# Exploring a nanobody's interface with heat shock protein 15

Heat shock protein 15 is a small bacterial RNA-binding protein. The site considered here consists mostly of loops, with some strand and helix alongside.

Target sequence: MSDTVRLDKWLWAARFFKTRQLAKKAIEGGKIHYNGGRSKTSKIVEQGALIRVPQGWDILEVEVLAVSDQRRGAPEARKLYEETPESRERREREAEARRLTNEVMQHPLKRPDKKQRRDIQRFQRHQGDE

Starting nanobody sequence: EVQLLESGGGEVQPGGSLRLSCAASGFTFRNAGMSWYRQAPGKQREWVSTIGSKGDTYYAESVKGRFTISRDNAKNTLYLQMSSLRAEDTAVYYCAKSNLYIGRDVPTYTPIYWGQGTLVTVKP

Modelled complex:
């Protein structure tokens, strides 16, 4: 009985992909990084490894906390990994940037009122001073 | 490449003590489970102790209370402090990098890389 787990099966068990075949295609296509590099579908997953995996618009980097060849529900799958703080922070910055871009596109700038015009004029006269 | 290099073996009298070390490289040591195994002449390799990445420790019943596993993440080094040594502790001791496996009734640590071993001889 082997407790080693291949990368394609681990990705499926962790619920990053709906099927093993999709996980294999992502690995073969270079979409998955294992400890900073490409790997084979048959790579044996190691606790503590860093895996970079696409998820929709985002790219997650996760640390392997455990291995399993069993695909269970989402709560159990989350026990297999933890997103790195760096990955979470990057995703939050990128999400905020998308919201700001979308907000500008959907909400035209308001004309400045009288007070705002005075403030702009004062700032322009003191450019680099304040 | 994972490398594990054991040291600290030698000859000791019954009741004596030894400290084994395992220098690790090629992986992020602080994130890995680490284990000690031993193999006496003519016998199969047997589990001795495991320390998880969070410092949790586990011991085989035959060594509990006599052996202490520890790790120094700053030095990438695994230790086994052996005390009250007996003739039956004579073996080659191996450092192992282990995975935590979840998917059966009991989570288990499974070795995936091995060192070259260091010999411990407890003289009669």
């Amino acid at each position: 009985m082997s407790d080693t787990v291949r990368l394609d099966k681990w990705l499926w068990a962790a619920r990053f992909f709906k099927t093993r075949q999709l996980a294999k295609k992502a690995i073969e296509g270079g979409k998955i990084h294992y400890n900073g590099g490409r790997s084979k579908t048959s790579k044996i997953v190691e606790q503590g490894a860093l895996i970079r995996v696409p998820q929709g618009w985002d790219i997650l980097e996760v640390e392997v906390l455990a291995v399993s060849d069993q695909r269970r529900g989402a709560p159990e799958a989350r026990k297999l990994y933890e997103e790195t703080p760096e990955s979470r922070e990057r995703r939050e910055r990128e999400a905020e940037a998308r919201r700001l871009t979308n907000e500008v596109m959907q909400h035209p700038l308001k004309r400045p009122d009288k007070k705002q015009r005075r403030d702009i004029q004062r700032f322009q006269r003191h450019q680099g001073d304040e | 490449e994972v490398q594990l290099l054991e040291s600290g073996g030698g000859e000791v009298q019954p009741g004596g003590s030894l400290r084994l070390s395992c220098a690790a490289s090629g992986f992020t040591f602080r994130n890995a489970g680490m284990s000690w195994y031993r193999q006496a002449p003519g016998k199969q390799r047997e589990w001795v102790s495991t320390i998880g990445s969070k410092g949790d420790t586990y011991y085989a019943e035959s060594v509990k209370g006599r052996f202490t596993i520890s790790r120094d993440n700053a030095k990438n080094t695994l230790y086994l402090q052996m005390s009250s040594l007996r003739a039956e502790d004579t073996a080659v001791y191996y450092c192992a990098k282990s995975n935590l496996y979840i998917g059966r009734d009991v989570p288990t640590y499974t070795p995936i890389y091995w060192g070259q071993g260091t010999l411990v001889t407890v003289k009669p």

All structures and outcomes here are computed predictions, untested by measurement. Residues are numbered sequentially along each chain, without an antibody numbering scheme.

The site includes the target's loop stretches D3 to V5, V45 to Q47 and L65 to Q70. Each round makes one mutation in the binder's CDR1 or CDR3 loop and compares it with the reference, the best design so far.

## The CDR3 loop and the target's loops

What does I112H do, late in CDR3? Predicted affinity decreases, and the starting design remains the reference. Isoleucine rests against target E46. Histidine hydrogen-bonds to E46 and the backbone of target D3, and lies against D3 and T4. Meanwhile, binder N99 gains a hydrogen bond to E46 and binder Y113 loses its own. New polar contacts need not add up to a better interface.

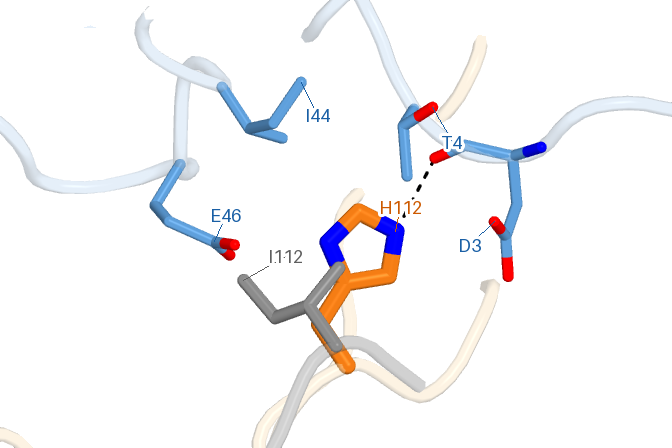
I112H beside target D3, T4 and E46, with the old side chain gray, the new one orange and target residues blue. Only one of the repeated predictions is pictured each time, with dashes for its possible hydrogen bonds; the discussion ignores those that don't recur across predictions.

How does G103M, in the middle of CDR3, fare? It brings a large decrease in predicted affinity. Glycine only grazes target S68, Q70 and R72, yet with methionine the binder cannot be reliably placed on the target.

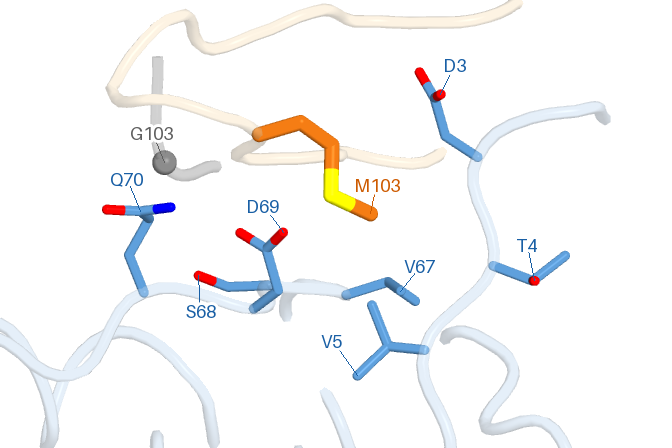
G103M with target D3 to V5 and V67 to Q70.

What about a charged residue there, G103E? Predicted affinity again decreases sharply, and the binding arrangement is uncertain. Since neutral and acidic replacements fare alike, the position may lack room or need a backbone shape that glycine adopts easily.

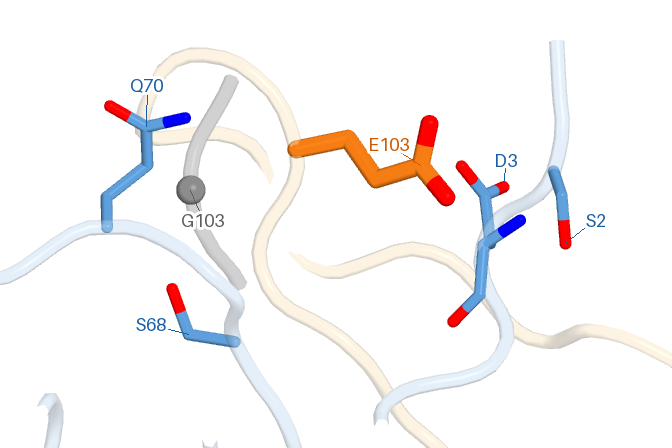
G103E laid onto the reference pose, near target D3, S68 and Q70.

What happens when N99G removes a CDR3 side chain? The decrease in predicted affinity is large. Asparagine hydrogen-bonds to the backbone of target V45 and Q47 while nestling against E46 and V67. Glycine has no side-chain amide to do this, and no dependable complex emerges.

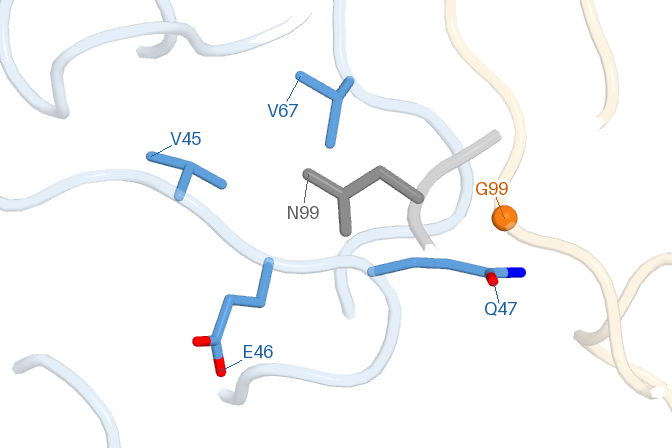
N99G with target V45, E46, Q47 and V67.

And the same cut next door, L100G? Predicted affinity decreases steeply. Leucine sits against target A66, and its backbone hydrogen-bonds to target Q47 and the backbone of V67. With glycine, the binder's placement is unresolved. Glycine could in principle make those bonds, so leucine probably contributes packing and a steadier backbone.

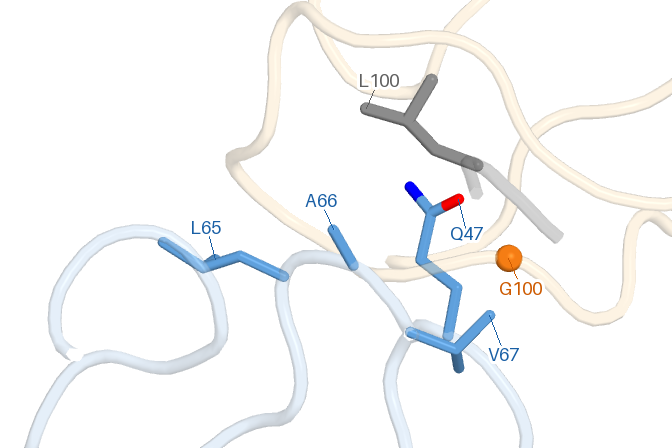
L100G laid onto the reference pose, near target Q47, A66 and V67.

How does N99L compare? This round also gives a large decrease in predicted affinity, with no clear binding arrangement. Leucine is close to asparagine in size but cannot make its side-chain hydrogen bonds. Together with N99G, this suggests that the amide's fit to the target backbone matters.

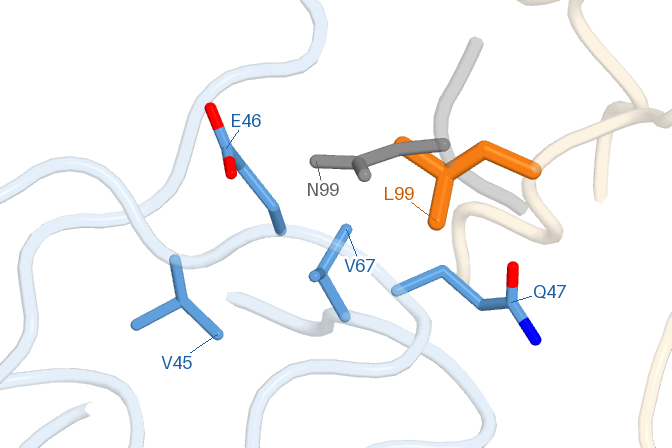
N99L with target V45, E46, Q47 and V67.

## Around target E46 and Q47

What follows from reversing a charge at the base of CDR3 with K97E? Predicted affinity is about unchanged, and the reference keeps lysine. A salt bridge to target E46 gives way to contact between like charges. Binder N31 and Y113 lose hydrogen bonds to target E63 and E46 respectively, while binder I112 gains contact with target T4. These mostly unfavorable changes do not explain the even result.

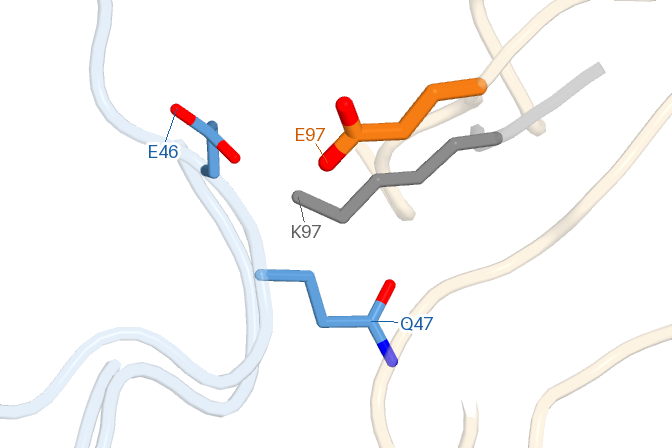
K97E beside target E46 and Q47.

What about the neutral K97N? Here predicted affinity decreases. The salt bridge disappears, and asparagine makes no lasting contact with the target. Charge alone cannot be the reason, because glutamate is tolerated. A side chain long enough to reach target E46 may matter more.

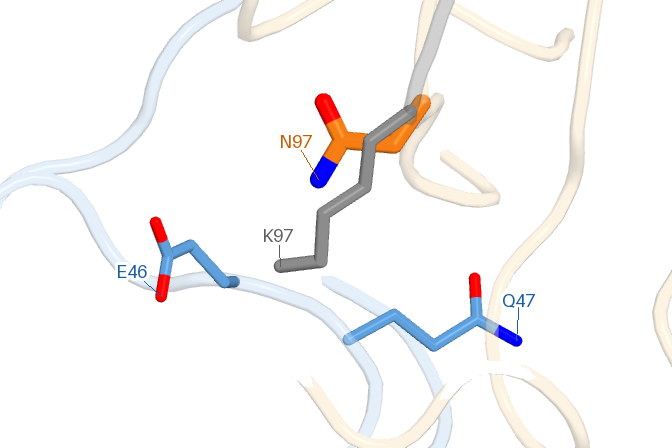
K97N beside target E46 and Q47.

Does trading a CDR3 ring for a branched chain, Y109L, matter? It decreases predicted affinity. Tyrosine just brushes target Q47, whereas leucine has no persistent contact, and binder N31 loses its hydrogen bond to target E63. The effect may be indirect, through the shape of the binder's loops.

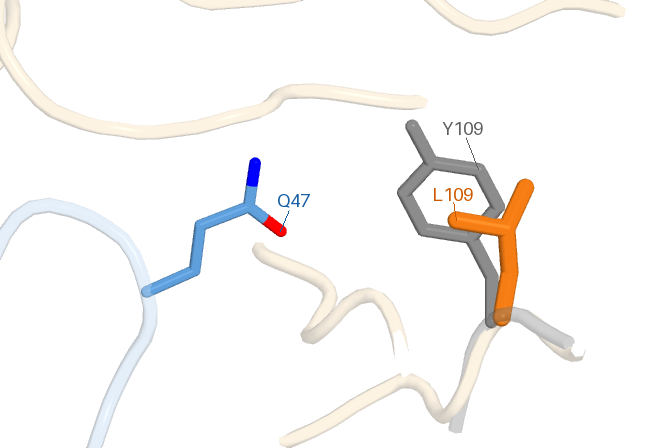
Y109L near target Q47.

What does a positive charge bring in I112K? Predicted affinity decreases greatly. Lysine might seem a natural partner for target E46, which isoleucine touches, but the variant has no trustworthy placement. With histidine also unfavorable, this position appears to prefer a nonpolar side chain.

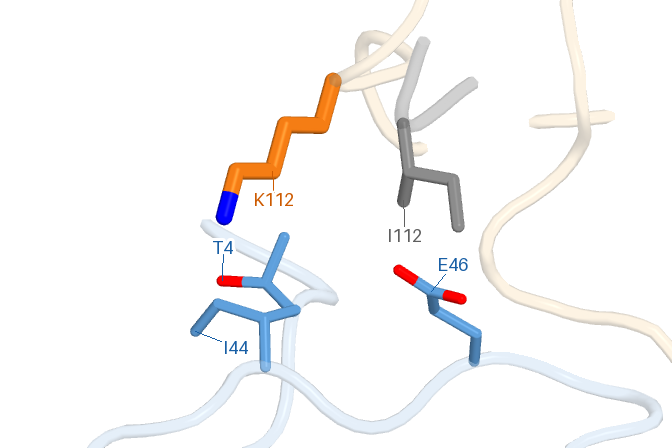
I112K laid onto the reference pose, near target T4, I44 and E46.

How does the design respond to A32T in CDR1? Predicted affinity holds roughly steady, so alanine stays. Both residues merely skim target Q47, and the added hydroxyl finds no stable partner on the target.

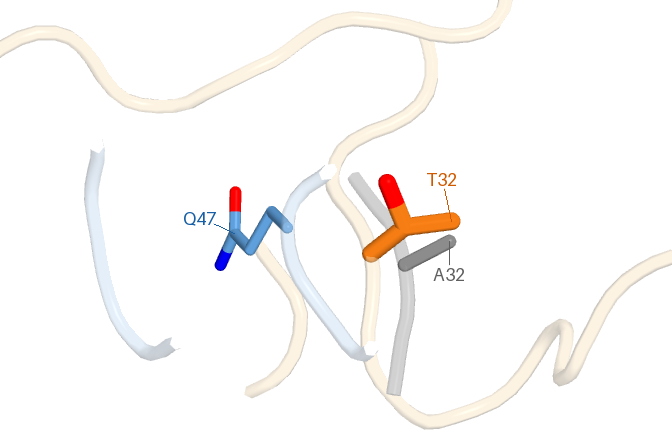
A32T near target Q47.

## Beside target A66 and R72

What comes of shifting a side-chain branch with I102L in CDR3? Predicted affinity increases, and this variant replaces the starting design as the reference. Leucine keeps the contact with target A66 and the backbone pairing with V67. It gives up a backbone hydrogen bond to target S68 but reaches L80 on a target helix. That extra nonpolar packing plausibly accounts for the gain.

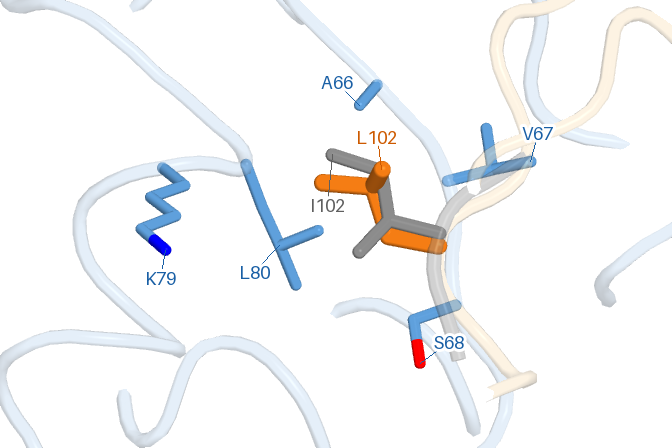
I102L with target A66, V67, S68, K79 and L80.

With binder L102 in place, what does G103W do? The result is a large decrease in predicted affinity. In this reference, glycine's backbone hydrogen-bonds to target R72, while tryptophan leaves the complex poorly defined. As with methionine and glutamate, crowding or backbone strain is a likely cause.

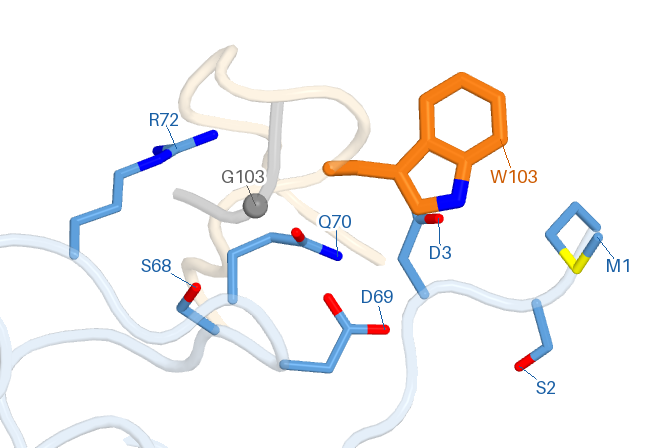
G103W laid onto the reference pose, near target D3, S68, Q70 and R72.

## CDR1 and the middle of CDR3

How does a longer, charged side chain fare in CDR1, with N31R? The mutation increases predicted affinity and joins I102L in the reference. Asparagine hydrogen-bonds to target E63 and, through its backbone, to target Q47. Arginine keeps the backbone bond, forms a salt bridge with E63 and lies along target G48, L50 and E63. Its charge and reach both seem suited to this patch of strand.

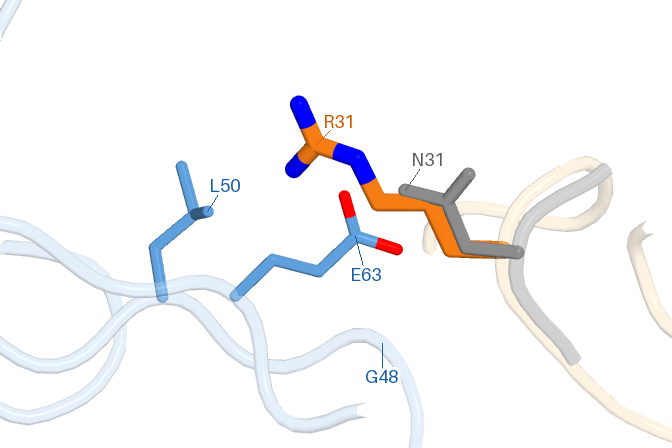
N31R with target G48, L50 and E63.

What happens when V106G trims CDR3? There is little change in predicted affinity, and valine is retained. Neither residue has a lasting contact with the target. Nearby, binder L102 gains a backbone hydrogen bond to target S68 as binder G103 loses its bond to target R72, changes that may offset each other.

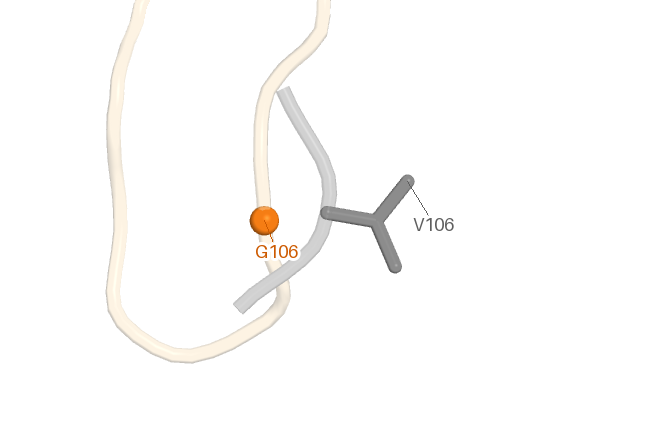
V106G, with no target residue close enough to be drawn.

## The interface as a whole

The best design in the series carries I102L and N31R. Its predicted affinity is far higher than the start's, and its interface is modelled with confidence.

Final nanobody sequence: EVQLLESGGGEVQPGGSLRLSCAASGFTFRRAGMSWYRQAPGKQREWVSTIGSKGDTYYAESVKGRFTISRDNAKNTLYLQMSSLRAEDTAVYYCAKSNLYLGRDVPTYTPIYWGQGTLVTVKP

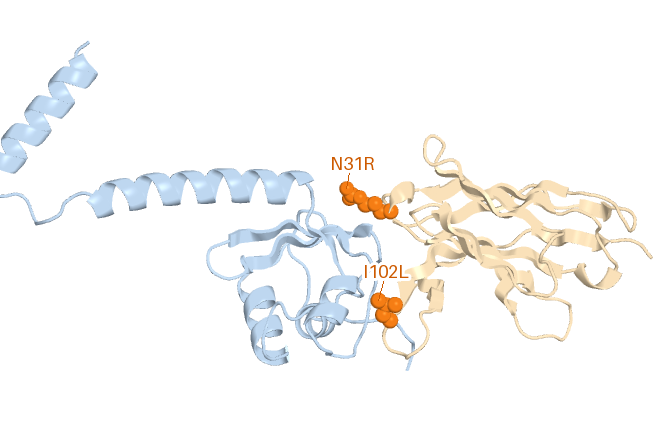
The final complex, with the target pale blue, the binder pale orange and the side chains from N31R and I102L as orange spheres.

The predictions favor a CDR3 that engages the target's backbone. Binder N99 supplies an amide for target V45 and Q47, and binder L100 and L102 pair their backbones with target V67. Both leucines cover target A66, with L102 extending to target L80. Glycine is preferred at binder position 103. Binder Y101, never varied here, lies against target V5 and V67 to D69 and hydrogen-bonds to D69.

Around this core, the predictions favor a long, positive side chain at binder position 31, facing target E63. Target E46 is met by binder Y113, nonpolar I112 and a long side chain at position 97, where lysine and glutamate do similarly well. Tyrosine is preferred to leucine at binder position 109, while positions 32 and 106 tolerate the mutations tried.

The binder changes to avoid, by these predictions, are adding a sizeable side chain at 103, removing the amide at 99, cutting 100 back to glycine, shortening 97 to asparagine, and putting histidine or lysine at 112.